The target is a Rap1a immunity protein domain-containing protein from Alphaproteobacteria.

Target sequence: MKYIIFLGLFFFFYQVPNQANAYVDGKTLLSGCKDEPGSTMRSICLGYVSAIADIMRSSSVGNRKACLDKKMKLTELIKETVAFIEKSRLDRNKPAAELITVAFSNKYTCEKK

Starting binder sequence: MSREEARRRAREGAEEIRRRVRELMADPDPEAAAELRRAIRRHFRFLRSLLLRAADDPELQAEIFVIYGVLRELLDMLQ

Here is the predicted structure of the unmutated complex.
Amino acid sequence: MKYIIFLGLFFFFYQVPNQANAYVDGKTLLSGCKDEPGSTMRSICLGYVSAIADIMRSSSVGNRKACLDKKMKLTELIKETVAFIEKSRLDRNKPAAELITVAFSNKYTCEKK
Amino acid sequence: MSREEARRRAREGAEEIRRRVRELMADPDPEAAAELRRAIRRHFRFLRSLLLRAADDPELQAEIFVIYGVLRELLDMLQ
Repeated sequence: MKYIIFLGLFFFFYQVPNQANAYVDGKTLLSGCKDEPGSTMRSICLGYVSAIADIMRSSSVGNRKACLDKKMKLTELIKETVAFIEKSRLDRNKPAAELITVAFSNKYTCEKK
Repeated sequence: MSREEARRRAREGAEEIRRRVRELMADPDPEAAAELRRAIRRHFRFLRSLLLRAADDPELQAEIFVIYGVLRELLDMLQ
């Protein structure tokens, strides 16, 4: 009885301390992109992917360019970003914004330039 | 504009939009919905410009990306 109560209090305090950096890394992005629609983690994925896509349609990011079709749906862009990060040898601890930029540059090349 | 002021404007604009979404859900109005969608798209332009100017500040960028995602979901609700 007493040990059960103590273990219950231990699990109550066993919430993972959130000591992560303020920026989102690739691991966090992957987790967010796989989360349920409407969750906070899913909103992180939507924000990172959609914002970078919107920017890259009209300008380069860190000397990287991508040729994104205006008709591409956000769900497609998320799917390709996840696939790229999962298959790549890039460090998933890198900032999510960098990984997305690289993913778009590799997938949606401006080859005919 | 300072980084602290940029943060404040980003958050305050998003909170105002969230408030207006709640009001619209309580009292639907197609004309108000259209205006709110336009307001969200204007805030997106501000947030994108801020992301470009804050290239050396990953903490600010992360905060802006999260706000962008929240507004993206609100915009999708209005369509």

All structures here are computed models of the target with its binder, so every binding outcome is a prediction rather than a measurement.

Problem: What happens when the binder's third helix takes the substitution alanine 62 to leucine?

Solution: The design is predicted to bind more tightly and becomes the working design. Ala62 rests against the target's Tyr23, whereas Leu62 only grazes its Val24 and Tyr48. The binder shifts, bringing its Pro58 against target Ala22 and taking its Phe65 away from target Ala97. The benefit may come from this repositioning more than from the leucine's own light contacts.

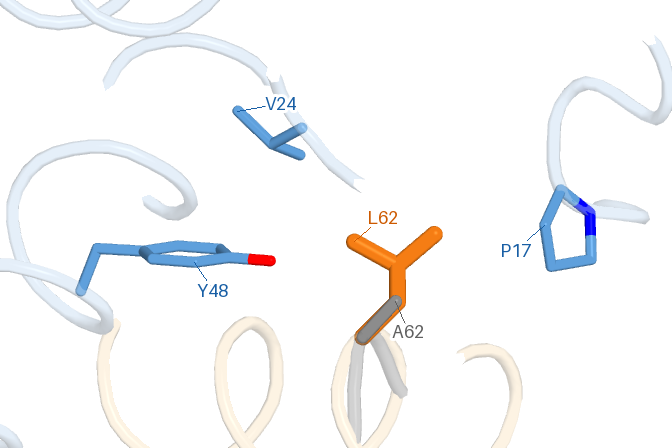
Alanine 62 to leucine, with the old side chain in gray, the new one in orange, and target residues Pro17, Val24 and Tyr48 in blue. Each close-up shows one of several predicted models, with close polar atoms joined by dashes; the text follows the consensus of the predictions, so the two can differ.

Problem: How does the binder respond to changing tyrosine 68 to aspartate, also in the third helix?

Solution: The result is a large predicted loss. Tyr68 lies against the target's Ser50 and Ala51 and hydrogen bonds to its Asp54. With aspartate, the binder cannot be placed reliably. Losing the ring and its hydroxyl is the likely cause, and a negative charge near target Asp54 may add repulsion.

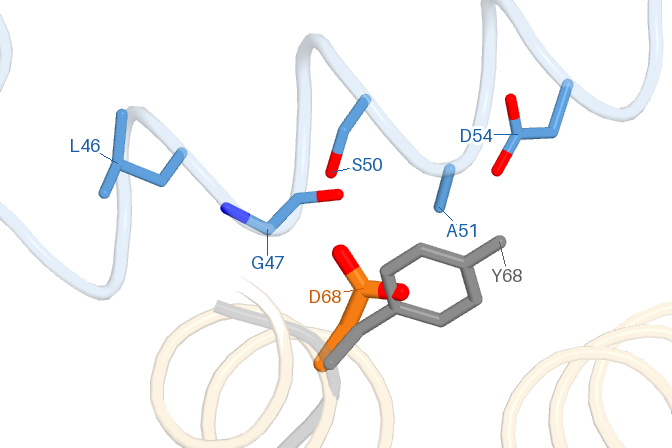
Tyrosine 68 to aspartate, overlaid on the earlier pose, with target Gly47, Ser50, Ala51 and Asp54.

Problem: What follows from changing the next binder residue, glycine 69, to lysine?

Solution: This design is predicted to bind far more weakly. Gly69 lightly brushes the target's Ser43, Leu46 and Gly47, and the lysine version has no dependable placement. Glycine has no side chain, so it probably lets the two helices approach closely, leaving little room for a long, charged residue.

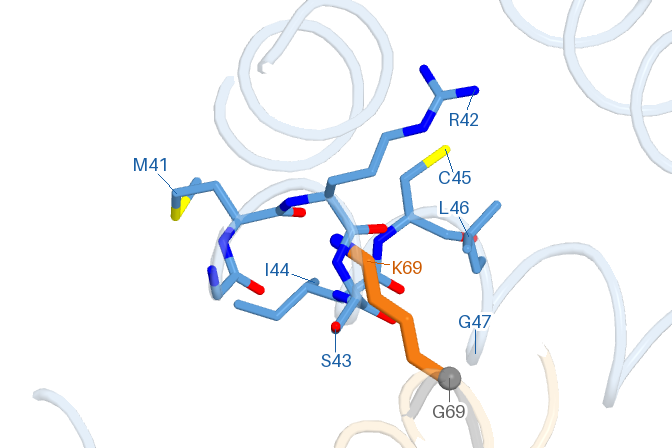
Glycine 69 to lysine, overlaid on the earlier pose, with the target stretch from Thr40 to Gly47.

Problem: What is the effect of changing the binder's tyrosine 68 to valine?

Solution: The substitution is predicted to be very harmful, and the complex becomes uncertain. Valine is nonpolar, but it is short, branched and unable to donate a side-chain hydrogen bond. It presumably cannot cover target Ser50 and Ala51 as the ring does, and it offers nothing to target Asp54.

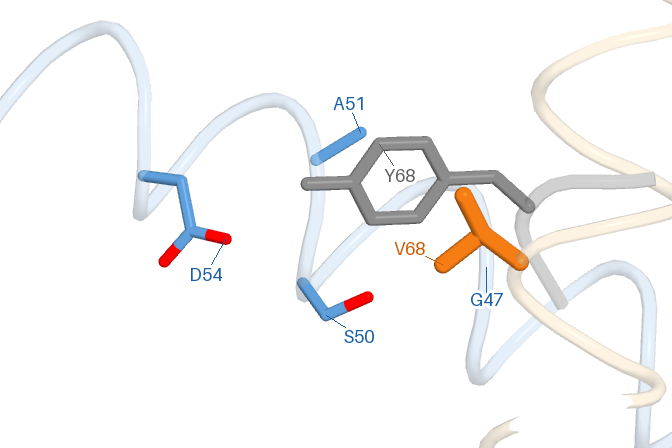
Tyrosine 68 to valine, beside target Gly47, Ser50, Ala51 and Asp54.

Problem: How does tyrosine 68 to methionine fare at the same binder position?

Solution: Binding is again predicted to be much weaker, with no trustworthy arrangement of the two chains. Methionine supplies length and flexibility but has neither a flat ring nor a hydroxyl for target Asp54. Together, the replacements suggest that this site needs tyrosine's shape, its hydrogen bond or both. Tyr68 stays.

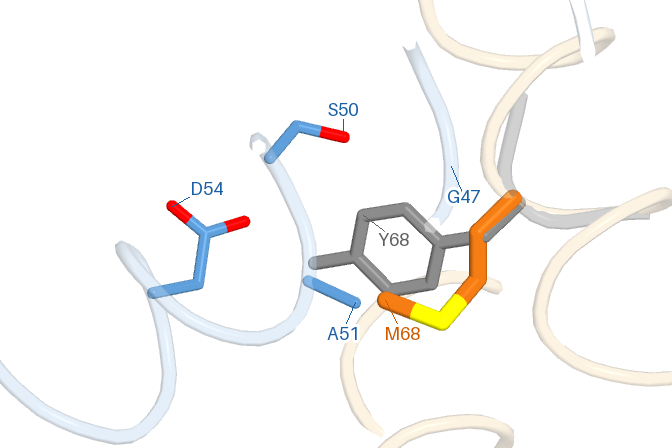
Tyrosine 68 to methionine, overlaid on the earlier pose, with target Gly47, Ser50, Ala51 and Asp54.

Problem: In the binder's first helix, what does methionine 25 to valine do?

Solution: It is predicted to be harmless, with no real gain, and is not kept. Met25 has no lasting contact with the target, and Val25 only skims target Tyr3. So light a touch apparently adds little.

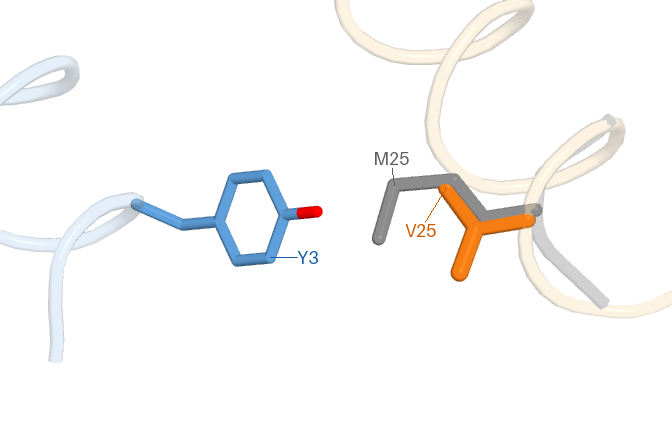
Methionine 25 to valine, with target Tyr3.

Problem: What comes of changing phenylalanine 65 to arginine in the binder's third helix?

Solution: A large predicted loss follows. Phe65 nestles against the target's Tyr48, Ala51 and Ile52, a mostly nonpolar patch that suits an aromatic ring. The arginine design cannot be positioned with confidence. A likely reason is that it gives up the ring's fit and brings a charge to a surface poorly equipped to bury one.

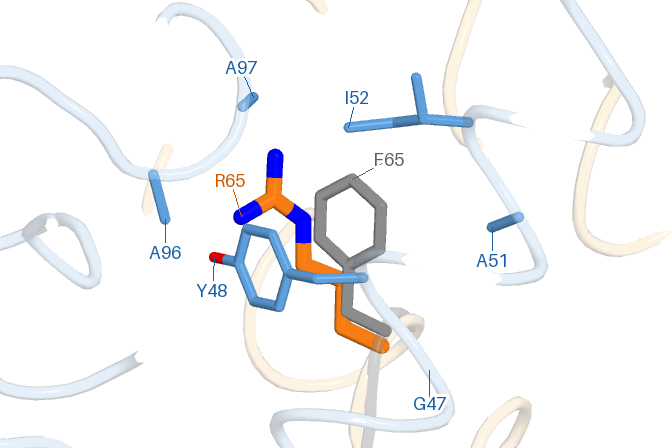
Phenylalanine 65 to arginine, overlaid on the earlier pose, with target Tyr48, Ala51, Ile52 and Ala97.

Problem: How does arginine 18 to tyrosine, in the binder's first helix, compare with the working design?

Solution: Predicted binding is about the same, so Arg18 stays. The arginine makes no persistent target contact, while Tyr18 meets Ile5, Phe6 and Leu9 near the target's N terminus as the binder shifts. These nonpolar partners suit a ring, yet the added contact brings no clear benefit.

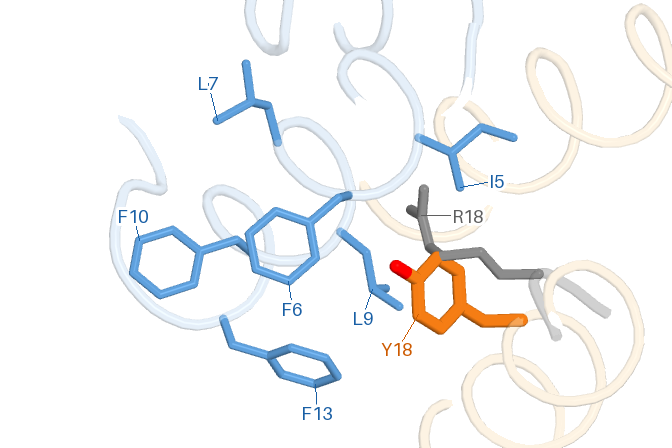
Arginine 18 to tyrosine, with target residues including Ile5, Phe6 and Leu9.

Problem: What happens on changing arginine 72 to methionine in the binder's third helix?

Solution: The design is predicted to bind more weakly. Both side chains lie against target Ser50 and Leu74, but the binder moves. Its Leu62 settles against target Tyr48, while its Arg48 loses a salt bridge to target Asp54. That lost pairing may contribute, as may the missing charge at position 72 itself.

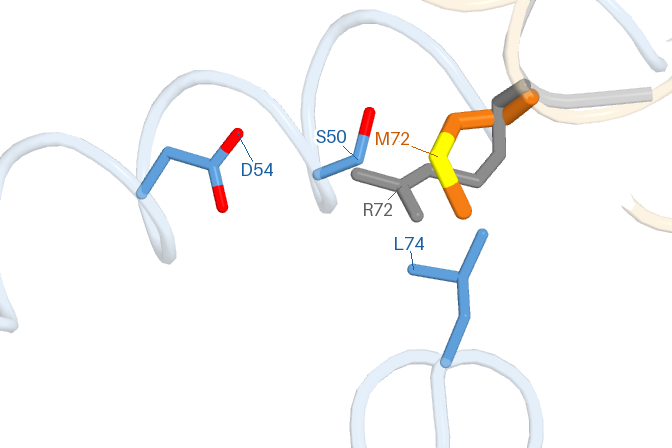
Arginine 72 to methionine, with target Ser50, Asp54 and Leu74.

Problem: Near the start of the binder's third helix, what does glutamate 59 to leucine do?

Solution: It is predicted to be harmful and is set aside. Glu59 only grazes target Ala22, whereas Leu59 presses against it and the binder shifts. A closer nonpolar contact would ordinarily look favorable, so the contacts do not explain this result.

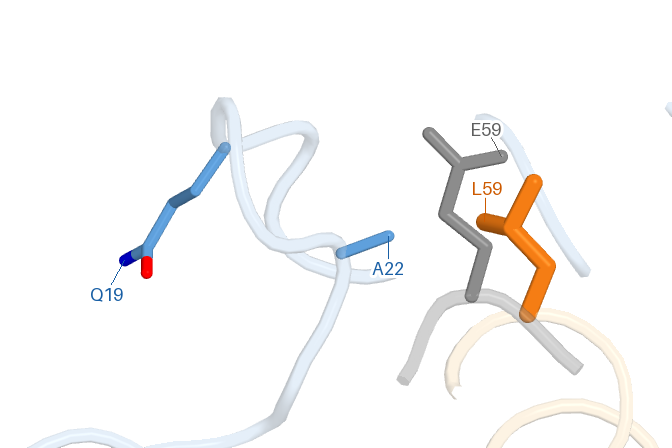
Glutamate 59 to leucine, with target Gln19 and Ala22.

Problem: What is the effect of arginine 18 to leucine in the binder's first helix?

Solution: The substitution is predicted to be neutral and is not carried forward. Neither side chain keeps in contact with the target. Since arginine, tyrosine and leucine fare alike, this position seems to have little influence on the interface.

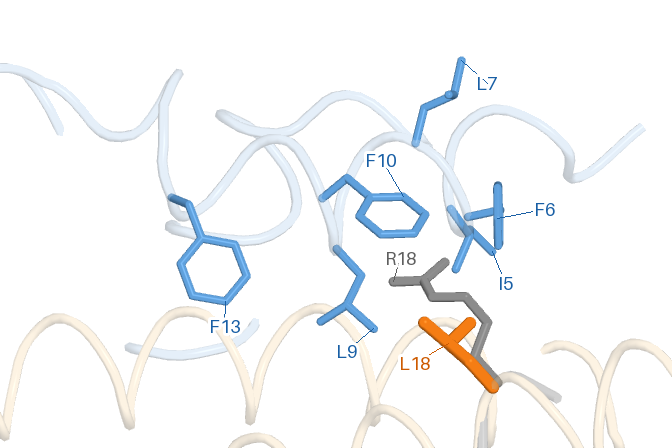
Arginine 18 to leucine, with target residues including Ile5, Phe6 and Leu9.

Problem: How does the binder respond to glutamate 59 to proline in its third helix?

Solution: This is a predicted gain, and Pro59 joins Leu62 in the working design. The faint contact between Glu59 and target Ala22 disappears, the binder shifts, and proline finds no stable partner on the target. Proline restricts the backbone and often suits the first turn of a helix, so it may help by setting the binder's local shape. Removing the charge is unlikely to be the whole explanation, because leucine does that too.

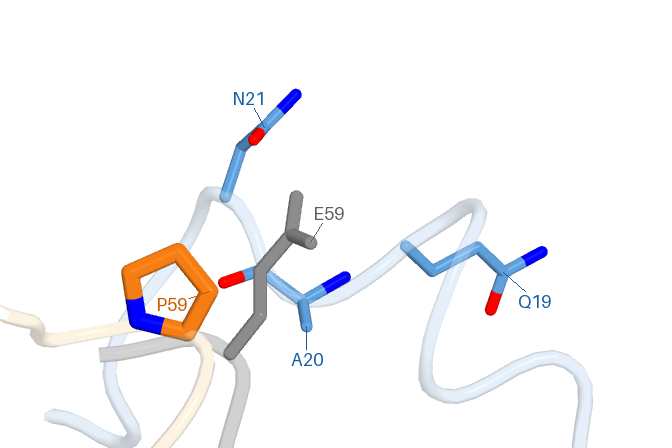
Glutamate 59 to proline, with target Gln19, Ala20 and Asn21.

Problem: Farther along the binder's third helix, what follows from glutamate 73 to threonine?

Solution: The substitution is predicted to be helpful and enters the working design. Glu73 hydrogen bonds to the target's Ser43 and leans on its Leu46. Thr73 keeps a hydrogen bond to Ser43 but gives up the Leu46 contact. A short, neutral side chain may satisfy the serine at less cost than a flexible, charged one that must shed water near the interface.

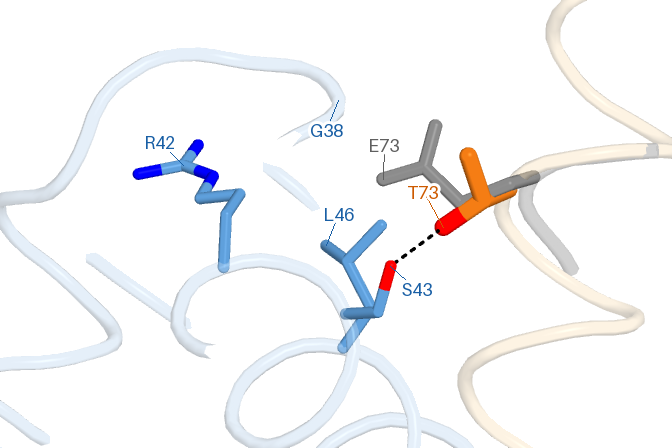
Glutamate 73 to threonine, with target Gly38, Arg42, Ser43 and Leu46.

Problem: What comes of changing the binder's phenylalanine 65 to alanine?

Solution: The design is predicted to bind more weakly. In the current working design, Phe65 fits against target Tyr48, Ala51, Ile52 and Ala97. With alanine, the binder adopts a different placement in which Ala65 merely brushes target Ile52, Ile55, Val61 and Ala97. A methyl group is probably too small to fill the space the ring occupies.

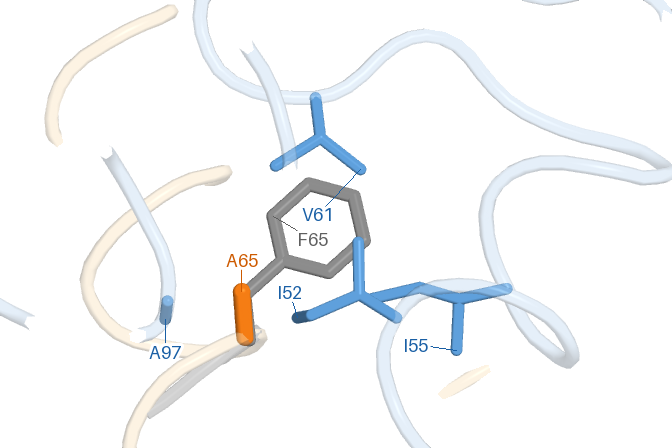
Phenylalanine 65 to alanine, with target Ile52, Ile55, Val61 and Ala97.

Problem: How does arginine 72 to glutamine fare in the binder's third helix?

Solution: The outcome is a predicted loss, so Arg72 stays. The arginine stretches across target Leu46, Ser50 and Leu74, while Gln72 retains the leucines but loses Ser50. Methionine keeps that serine contact and still falls short, which suggests that arginine's reach or positive charge matters more than any single contact.

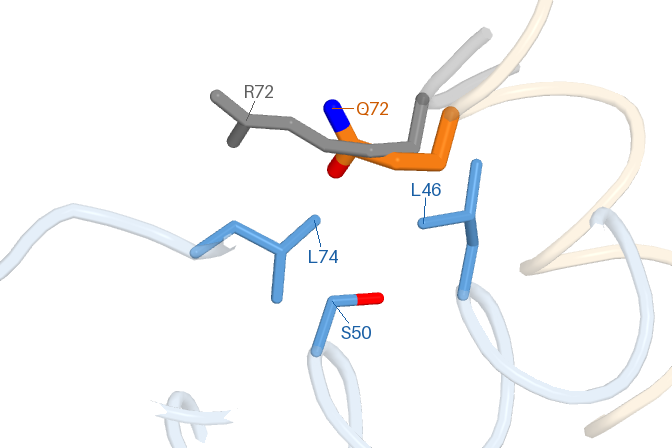
Arginine 72 to glutamine, with target Leu46, Ser50 and Leu74.

Problem: In the binder's second helix, what does phenylalanine 44 to glutamine do?

Solution: It is predicted to be very harmful, and Phe44 stays. Neither residue makes sustained contact with the target, so the contacts offer no explanation. One possibility is that the ring supports the packing of the binder's own helices in a way that polar glutamine cannot.

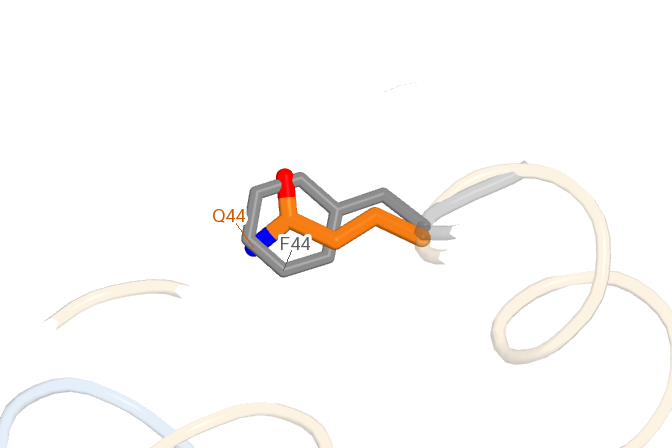
Phenylalanine 44 to glutamine, with no target residue near enough to be drawn.

Problem: What happens on changing glutamate 4 to alanine, early in the binder's first helix?

Solution: Predicted binding is essentially unchanged, and the substitution is not adopted. Neither Glu4 nor Ala4 engages the target. Both residues are comfortable in helices, which may be why the exchange matters so little.

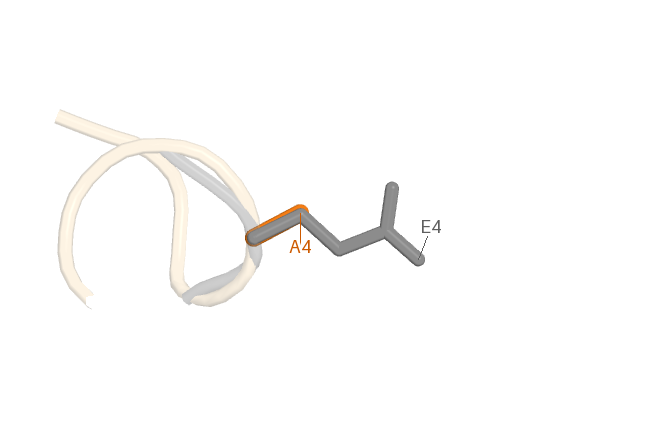
Glutamate 4 to alanine, with no target residue close enough to appear.

Problem: What is the effect of changing the binder's phenylalanine 65 to asparagine?

Solution: The design is predicted to bind far more weakly, and Phe65 stays. The ring's contacts with target Tyr48, Ala51, Ile52 and Ala97 are gone, and the binder sits differently, with Asn65 just reaching target Thr40, Ser43 and Ile44. As with arginine and alanine, the likely problem is the absence of a large nonpolar group to anchor this patch.

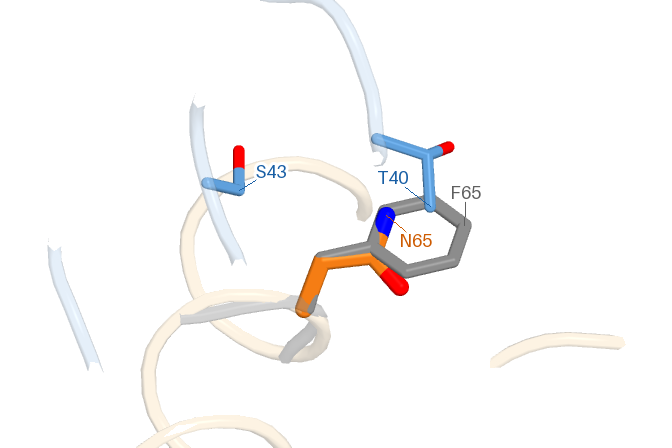
Phenylalanine 65 to asparagine, with target Thr40 and Ser43.

The best design overall combines alanine 62 to leucine, glutamate 59 to proline and glutamate 73 to threonine. It is predicted to bind far more tightly than the starting binder, and its interface is modeled with confidence.

Final binder sequence: MSREEARRRAREGAEEIRRRVRELMADPDPEAAAELRRAIRRHFRFLRSLLLRAADDPPLQLEIFVIYGVLRTLLDMLQ

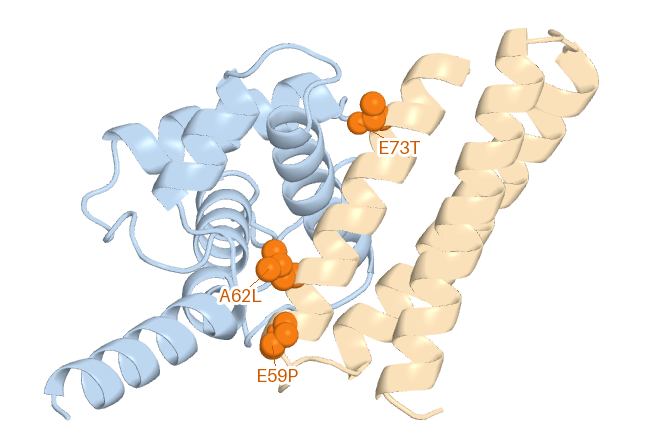
The whole final complex, with the target in pale blue, the binder in pale orange and the side chains that differ from the start as orange spheres.

For this target, the predictions favor an interface carried mainly by the binder's third helix. Position 65 calls for a large nonpolar ring against target Tyr48, Ala51, Ile52 and Ala97. Position 68 calls for tyrosine, which covers target Gly47, Ser50 and Ala51 and hydrogen bonds to target Asp54. Arginine is preferred at 72, across target Leu46, Ser50 and Leu74, and a small, neutral hydrogen-bonding residue at 73, facing target Ser43. Toward the start of the helix, the predictions favor proline at 59 and leucine at 62, which ends up against target Ala22.

From the second helix, the binder's Arg48 forms a salt bridge with target Asp54 and joins binder Leu51 against target Ile55, although neither binder position is tested by substitution.

The predictions argue against small, polar or charged replacements for the binder's Phe65, against giving up its Tyr68 or Arg72, and against a long, charged residue in place of its Gly69. They also favor keeping binder Phe44, despite its lack of target contact. Extra contact alone is a poor guide: reaching the target's N-terminal segment from the first helix brings no predicted gain, and leucine at binder position 59 brings a predicted loss.